# Designing a minibinder for a Bacillales macro domain-containing protein

The target is a macro domain-containing protein from Bacillales.

Target sequence: MIKTVDGNILEASEDIICHQVNCKGVMGAGLAKQIKSKYPNVHKEYKQLCTEHGDDLLSSVQLITTNDGKTIANLFAQTGYGRTRKQTDYDALRSCFQHLKDTVTQSPEEKNQTSIAIPYGIGCGLAGGDWTIVEDMIEEVLSDCEVTVYRFR

Starting minibinder: QSKSKKYDFFINIPTPDDPELKKELEEAREKIIKEKLSADEIVDLLSPVLKKVKAKGKDIDGEIEFGIPKDAFESNDAFRAYLREMGRFPLKQ

Structure prediction before any mutation:
Amino acid sequence: MIKTVDGNILEASEDIICHQVNCKGVMGAGLAKQIKSKYPNVHKEYKQLCTEHGDDLLSSVQLITTNDGKTIANLFAQTGYGRTRKQTDYDALRSCFQHLKDTVTQSPEEKNQTSIAIPYGIGCGLAGGDWTIVEDMIEEVLSDCEVTVYRFR
Amino acid sequence: QSKSKKYDFFINIPTPDDPELKKELEEAREKIIKEKLSADEIVDLLSPVLKKVKAKGKDIDGEIEFGIPKDAFESNDAFRAYLREMGRFPLKQ
């Protein structure tokens, strides 16, 4: 089930907080900068992974458990950053959402489903994606998951 | 050079304060990368080590990151449960 709420995603009650990242190791603006400030270890591990793998990270997901028990999911759906062109790779973003689904899919014997917080406008804004496309993608891939889209803080 | 993706997930696994187990994790990571192990081989290699890590349930002395192919993650419910417990949602005391 997918629902949209108004709220600050960094205060989400969901188990996984996801955001889109580049492959260059820079969390310089928007939600990424706020995550860097709140979870410095997330930025450290993210930067190290980018140094080791570079653009090969495109379409992959990095899962980092934080001291407060949340898991931050770095979705590598763009290689670079900047405003000169659209940075979001829709195929990569779709793969990242499929990987999130794979991490939370229960076996028939499990009772509790892991929940996912997604920021409204993920892949859009500075990265240049179209929310209509991304929202349809979230519904298509994650409709059977416990998902909350966090809008406006 | 190839742009094919070998790993779909990168998961941090807690390293317990146990030098021998820490060495096992490091050697497993190196073997996965150097020998380009298949999904089934990764499951067979990591499952017993992750079971030992879970059994320790002790203070964390760092973390080690593993790249995991999608097929390994999807093909074995027990392996996925261990990763879920240890790599995504570690239990803190």

All structures and binding effects here are computed predictions, and experiments might show something different.

## Round 1: Asp77Thr

Asp77Thr is worth a look, because it is predicted to impair binding. Asp77, in the binder's fourth helix, has no stable contact with the target. Threonine reaches target Ser107, but binder Phe73 loses its packing against target Asp102 and Thr103. The new contact may be worth less than those lost. The starting sequence remains the working design.

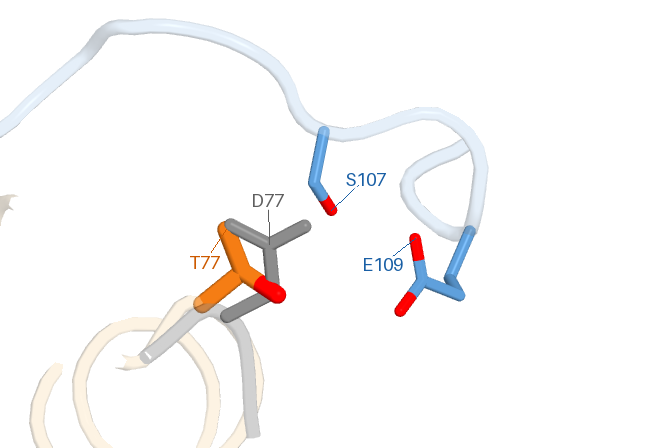
Asp77Thr, with the old side chain in gray, the new one in orange, and target Ser107 and Glu109 in blue. Each close-up shows one of several predicted models, with close polar atoms joined by dashes; the text goes by what most predictions agree on, which may be fewer bonds.

## Round 2: Asp77His

Asp77His, placed in the working design, shifts predicted binding very unfavorably. The binder no longer has a reliable position on the target. Since aspartate makes no lasting contact, its contacts cannot explain this. Both replacements so far remove a negative charge, which might matter to the binder's own structure. We keep Asp77.

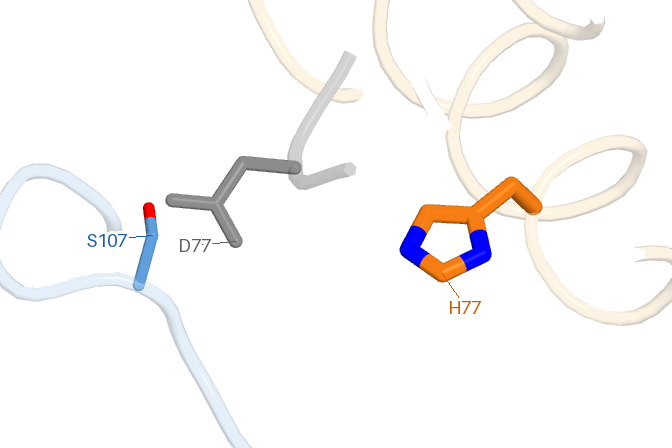
Asp77His, overlaid on the earlier pose, beside target Ser107.

## Round 3: Asn12Phe/Glu63Lys/Arg80Thr/Ala81Tyr

What Asn12Phe/Glu63Lys/Arg80Thr/Ala81Tyr does to predicted binding is reduce it sharply. Binder Glu63, on the second strand, sits near target Glu45, so lysine could in principle turn repulsion into attraction. Meanwhile, a large ring replaces binder Asn12, which only grazes target Glu45, Leu63 and Ile64. The complex is too uncertain to show what any swap does, and all four are dropped.

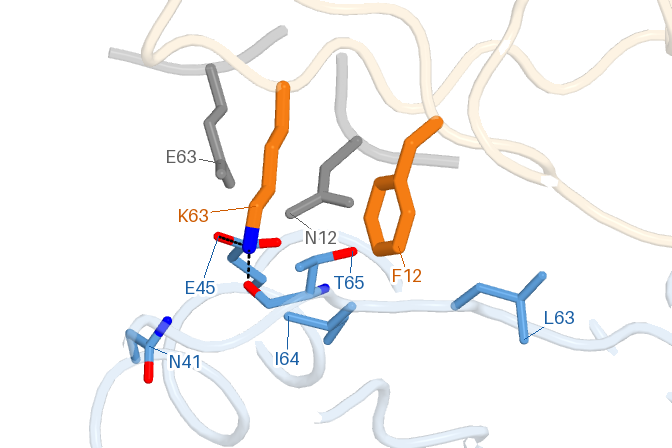
Asn12Phe and Glu63Lys near target Asn41, Glu45, Leu63 and Ile64.

## Round 4: Lys5Glu/Asn12Gly/Asp17Pro/Glu74Pro

Lys5Glu/Asn12Gly/Asp17Pro/Glu74Pro deserves attention, because it severely impairs modelled binding. Replacing binder Glu74 removes a like charge beside target Asp102, but proline can disturb the third helix, and glycine may loosen the first strand. With no dependable structure, these remain guesses. The working design stands.

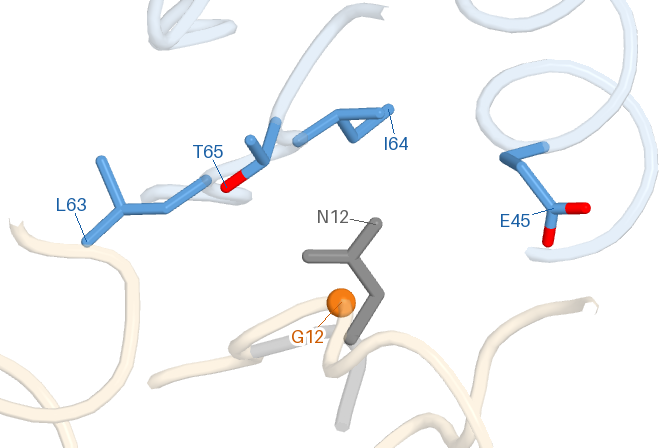
Asn12Gly with target Glu45, Leu63, Ile64 and Thr65.

## Round 5: Lys5Leu/Arg80Met/Arg88Tyr/Phe89Lys

In the working design, Lys5Leu/Arg80Met/Arg88Tyr/Phe89Lys moves computed binding strongly in the wrong direction. All four original residues touch the target only lightly, yet the variant cannot be placed reliably. Binder Lys5 lies near target Asp56, and binder Arg80 near target Asp102, so lost electrostatic attraction may contribute. None of these swaps is kept.

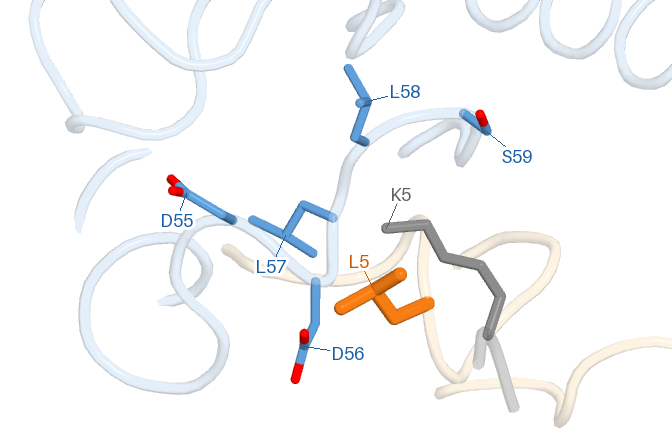
Lys5Leu, overlaid on the earlier pose, beside target Asp55 through Ser59.

## Round 6: Asn12Arg/Glu74Phe/Asp77Leu/Arg88Gly

The predicted effect of Asn12Arg/Glu74Phe/Asp77Leu/Arg88Gly is a large reduction in binding. Of the original residues, only binder Glu74 makes substantial contact, against target Asp102. The variant trades two helical acids for hydrophobic groups, lengthens a strand side chain and puts glycine in the fourth helix. No clear binding arrangement emerges to separate these effects, and we discard the set.

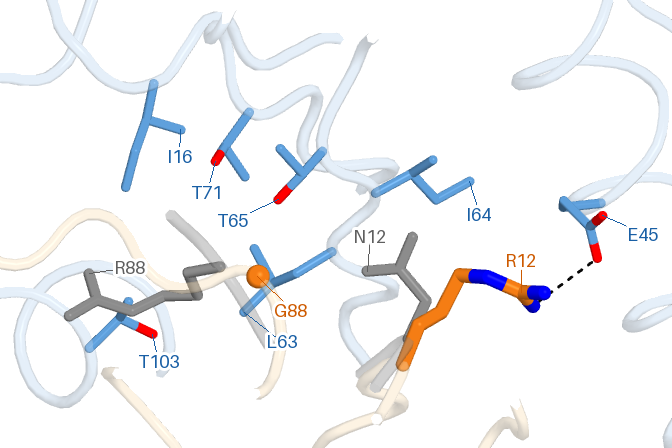
Asn12Arg and Arg88Gly with target residues including Glu45, Leu63, Thr65 and Thr71.

## Round 7: Lys5Glu/Asp8Asn/Glu65Lys/Asp77Ser

Lys5Glu/Asp8Asn/Glu65Lys/Asp77Ser merits a look, because it is expected to weaken binding greatly. In the working design, binder Asp8 shares a backbone hydrogen bond with target Val61, and binder Glu65 hydrogen-bonds to target Gln62. The new Lys65 might suit nearby target Glu45, while the new Glu5 might repel target Asp56, but the variant's placement is too doubtful to tell. Nothing carries forward.

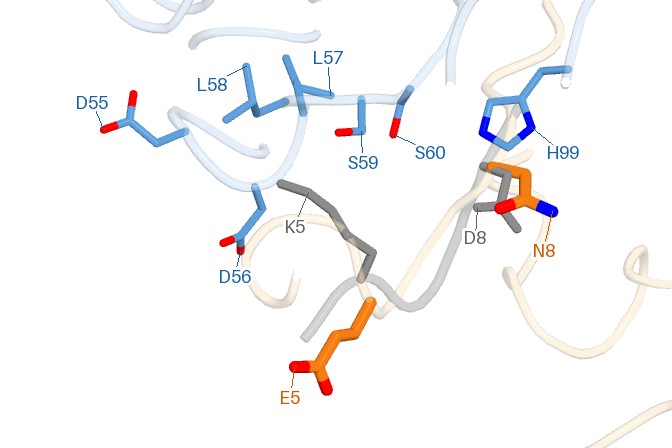
Asp8Asn and Lys5Glu near target Asp56, Ser60 and His99.

## Round 8: Asp8Asn/Asn12Gly/Ser47Ala/Glu65Asn

Introducing Asp8Asn/Asn12Gly/Ser47Ala/Glu65Asn gives a large unfavorable shift in predicted binding. Binder Ser47, in the second helix, has no regular target partner. Shortening binder Glu65 could cost its bond to target Gln62, and glycine could again weaken the first strand. There is no trustworthy complex in which to check either idea, so we set the variant aside unexplained.

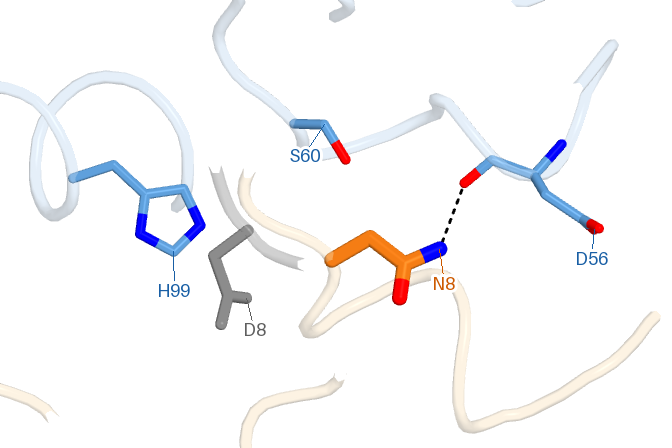
Asp8Asn with target Asp56, Ser60 and His99.

## Round 9: Ser2Asp/Asp8Pro/Asn12Ser/Glu63Tyr

What Ser2Asp/Asp8Pro/Asn12Ser/Glu63Tyr does to predicted binding is improve it greatly. Binder Tyr63 replaces the like charge near target Glu45 with a ring that rests against target Asn41, Glu45 and Ile64, and it hydrogen-bonds to the backbone of target Thr65. Where asparagine made only glancing contact, binder Ser12 forms a backbone hydrogen bond with target Leu63 and packs against Ile64.

Binder Pro8 preserves the backbone bond to target Val61 and the contact with His99, while binder position 2 still has no steady partner. The whole binder also shifts. Its Tyr7 gains contacts with target His53 and Ser60, its Phe9 trades target His99 for Val61, and its Lys70 loses a salt bridge to target Asp102.

Relieved repulsion and longer strand pairing are plausible reasons for the gain, though no single swap can claim it. All four enter the working design.

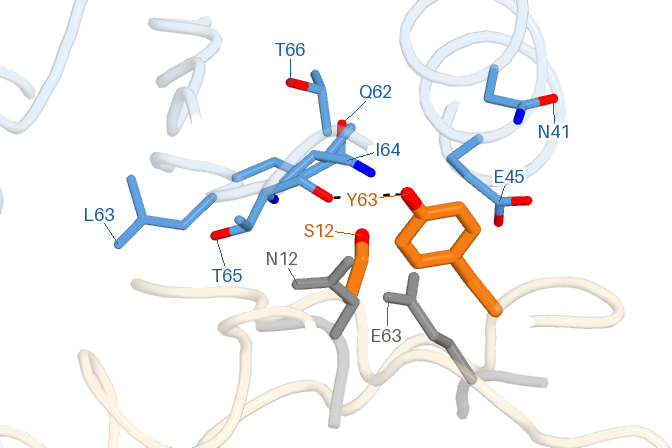
Glu63Tyr and Asn12Ser with target Asn41, Glu45 and Gln62 through Thr66.

## Round 10: Pro8His/Phe9Lys/Ser12Met/Gly87Thr

Pro8His/Phe9Lys/Ser12Met/Gly87Thr is worth examining, because it badly impairs computed binding. Binder Phe9 ordinarily covers target Val61, Leu63 and Thr103, a largely nonpolar patch that should suit lysine poorly. The other three swaps all alter residues whose backbones hydrogen-bond to the target. No convincing complex remains, and the cause may be shared. We retain the round 9 design.

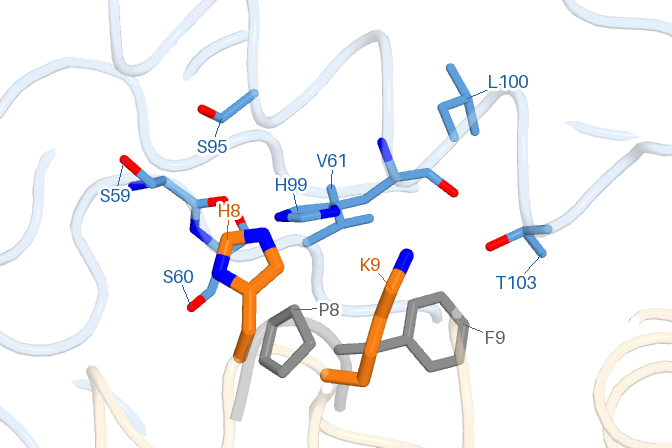
Phe9Lys and Pro8His, overlaid on the earlier pose, near target Val61, His99 and Thr103.

## Round 11: Lys5Arg/Phe10Trp/Ser12Leu/Arg29Tyr

Lys5Arg/Phe10Trp/Ser12Leu/Arg29Tyr, placed in the working design, shifts predicted binding steeply downward. The binder moves, and its Trp10 keeps most of phenylalanine's contacts, including target Leu49, His53 and Leu57. However, binder Arg5 loses lysine's hydrogen bonds to target Asp56, Leu58 and Ser60. Binder Leu12 touches target Glu45 and Ile64 but gives up the backbone bond to Leu63, and binder Tyr29, in the first helix, loses arginine's salt bridge to target Glu52. These polar losses probably add up, and the set is rejected.

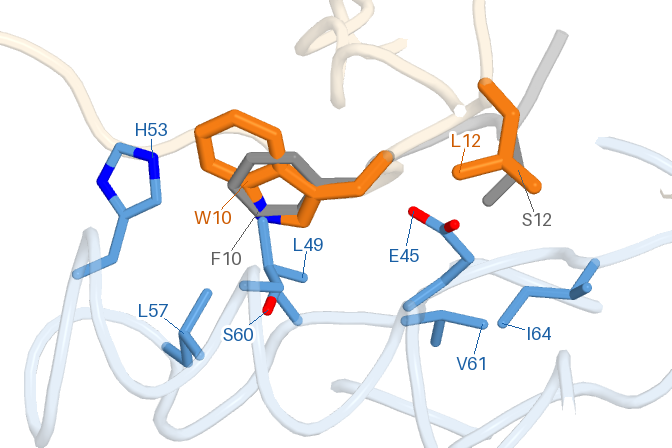
Phe10Trp and Ser12Leu among target Glu45, Leu49, His53, Leu57 and Ile64.

## Round 12: Gly87Ile

Relative to the working design, Gly87Ile greatly reduces modelled binding. Gly87, in the binder's fourth helix, hydrogen-bonds through its backbone to target Thr65. Isoleucine bonds to target Thr71 instead and packs against Ile16, Leu63 and Thr71. Elsewhere, binder Tyr7, Phe73 and Asp77 lose contact with target His53, His99 and Thr105, respectively. Added bulk seems to buy local packing at the expense of the wider fit, so glycine stays.

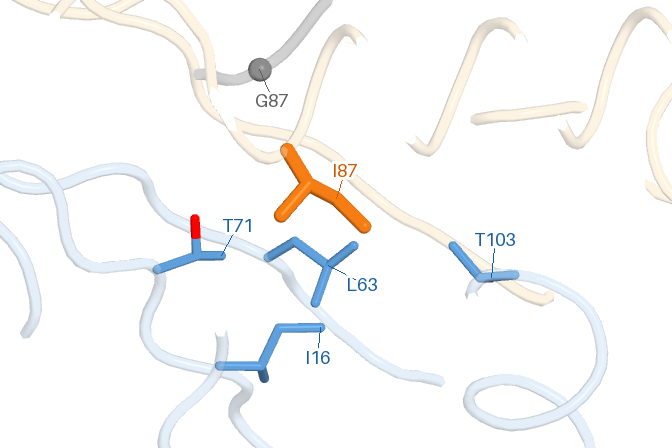
Gly87Ile, with the old binder overlaid on the new pose, near target Ile16, Leu63, Thr71 and Thr103.

## Round 13: Ser12Tyr

Ser12Tyr is instructive, because it is predicted to impair binding severely. Serine pairs its backbone with target Leu63 and fits against Ile64, whereas tyrosine leaves the binder without a credible placement. This single swap shows that the position matters in itself, perhaps because there is little room beside the paired strands. We keep Ser12.

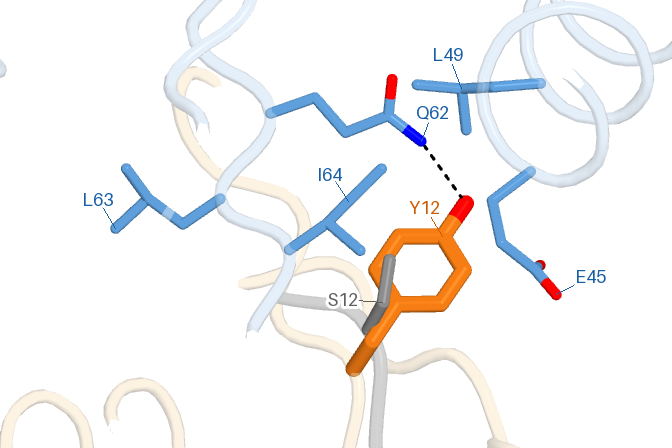
Ser12Tyr near target Glu45, Leu49, Gln62, Leu63 and Ile64.

## Round 14: Tyr63Gln

Putting Tyr63Gln into the working design shifts predicted binding unfavorably. Glutamine still contacts target Glu45 and bonds to the Thr65 backbone, and it hydrogen-bonds to target Asn41. The ring's packing against target Asn41 and Ile64 disappears, as does binder Lys5's bond to target Asp56. Both side chains are neutral, which suggests that tyrosine's surface contributes beyond relieving repulsion. Tyr63 stays.

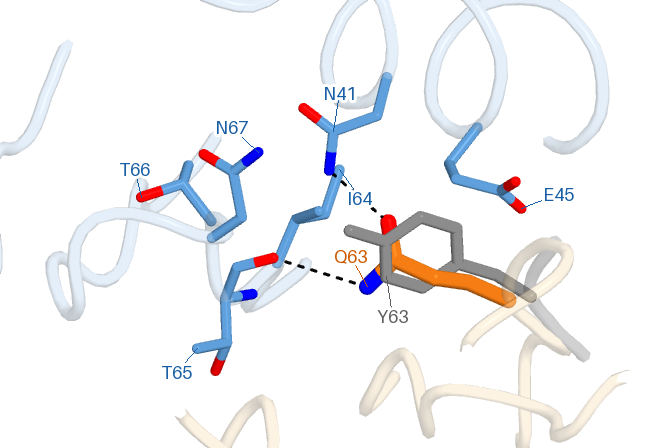
Tyr63Gln with target Asn41, Glu45, Ile64 and Thr65.

## Round 15: Tyr7Ser/Tyr63Asn/Arg80Tyr/Phe89Ser

What Tyr7Ser/Tyr63Asn/Arg80Tyr/Phe89Ser does to computed binding is lower it sharply. Binder Asn63, like glutamine, misses target Ile64. Binder Ser7 exchanges target His53 and Ser60 for His99, binder Tyr80 loses arginine's hydrogen bond to target Asp102, and binder position 89 remains peripheral. As the binder shifts, its Arg88 gains a salt bridge to target Glu110, but its Arg29 loses the one to target Glu52, and its Lys5 lets go of the target backbone. The losses apparently dominate, and the working design is unchanged.

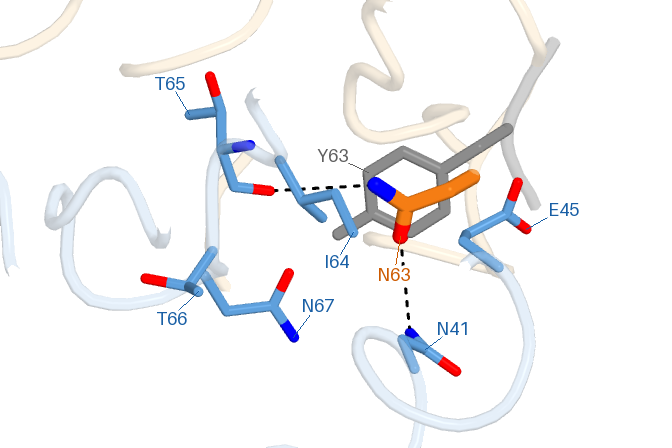
Tyr63Asn with target Asn41, Glu45, Ile64 and Thr65.

## Round 16: Ser12Lys

Ser12Lys deserves a look, because it strongly impairs predicted binding. Lysine might seem a good partner for nearby target Glu45, yet serine's contacts with target Leu63 and Ile64 give way to an ill-defined complex. Size may matter more than charge here. Smallness may not be sufficient, since glycine also fares poorly, though only in combination with other swaps. Serine remains.

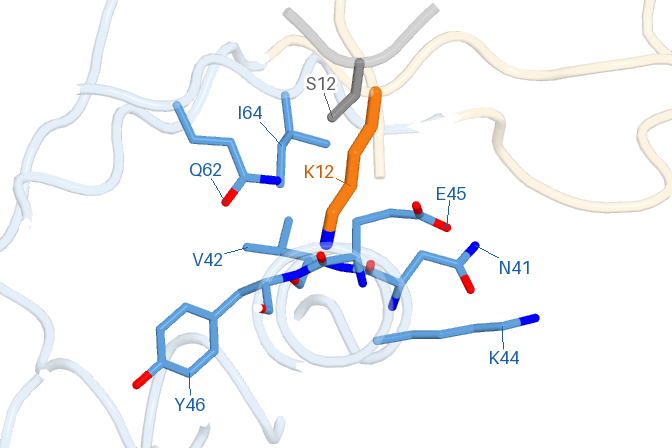
Ser12Lys, overlaid on the earlier pose, near target Asn41, Glu45, Gln62 and Ile64.

## Round 17: Arg88Gln

Arg88Gln, placed in the working design, shifts predicted binding favorably. Both side chains merely brush target Thr65 and Thr71 from the binder's fourth helix, so local contacts do not explain the gain. Elsewhere, binder Lys92 gains a salt bridge to target Asp15 and binder Glu65 settles against target Glu45, while binder Arg84 loses packing with target Thr114. The benefit may therefore be indirect. Gln88 joins the working design.

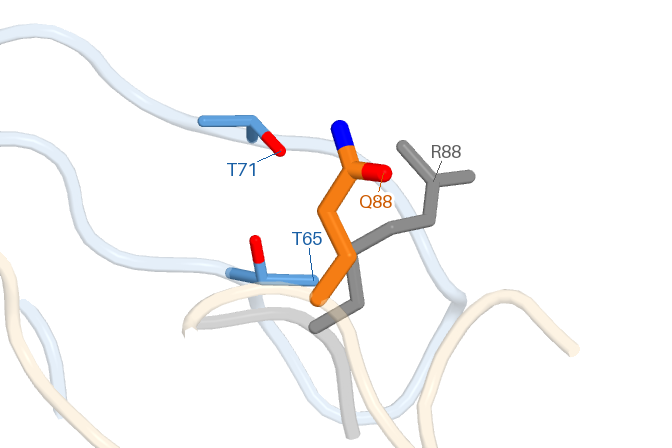
Arg88Gln beside target Thr65 and Thr71.

## The final design

The best design carries Ser2Asp/Asp8Pro/Asn12Ser/Glu63Tyr/Arg88Gln. It is predicted to bind far better than the start, and its interface is modelled with confidence.

Final sequence: QDKSKKYPFFISIPTPDDPELKKELEEAREKIIKEKLSADEIVDLLSPVLKKVKAKGKDIDGYIEFGIPKDAFESNDAFRAYLREMGQFPLKQ

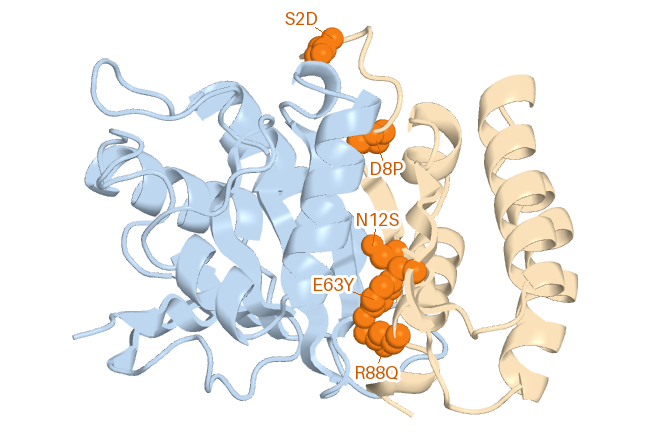
The final complex, with the target in pale blue, the binder in pale orange, and side chains that differ from the start as orange spheres.

## What this target wants from a binder

The predictions favor a binder whose residues 8 to 12 pair, backbone to backbone, with the target strand at Val61 and Leu63. Proline is accommodated at binder position 8. Aromatic side chains follow: binder Phe9 covers target Val61, Leu63 and Thr103, and binder Phe10 lies against target Leu49, His53 and Leu57. Binder position 12 does best with the small serine, and position 63 with tyrosine, whose neutral ring spans target Asn41, Glu45 and Ile64.

Around this core, the favored design uses basic side chains, although none is tested alone. Binder Lys5 and Arg80 hydrogen-bond to the target backbone, while binder Arg29, Arg84 and Lys92 form salt bridges with target Glu52, Glu110 and Asp15, respectively. At binder position 88, however, glutamine is preferred to arginine.

The predictions argue against bulk at binder positions 12 and 87, replacing the Tyr63 ring with an amide, and exchanging Asp77 for threonine or histidine. They also discourage gaining contacts at one position when the price is a poorer fit across the rest of the interface.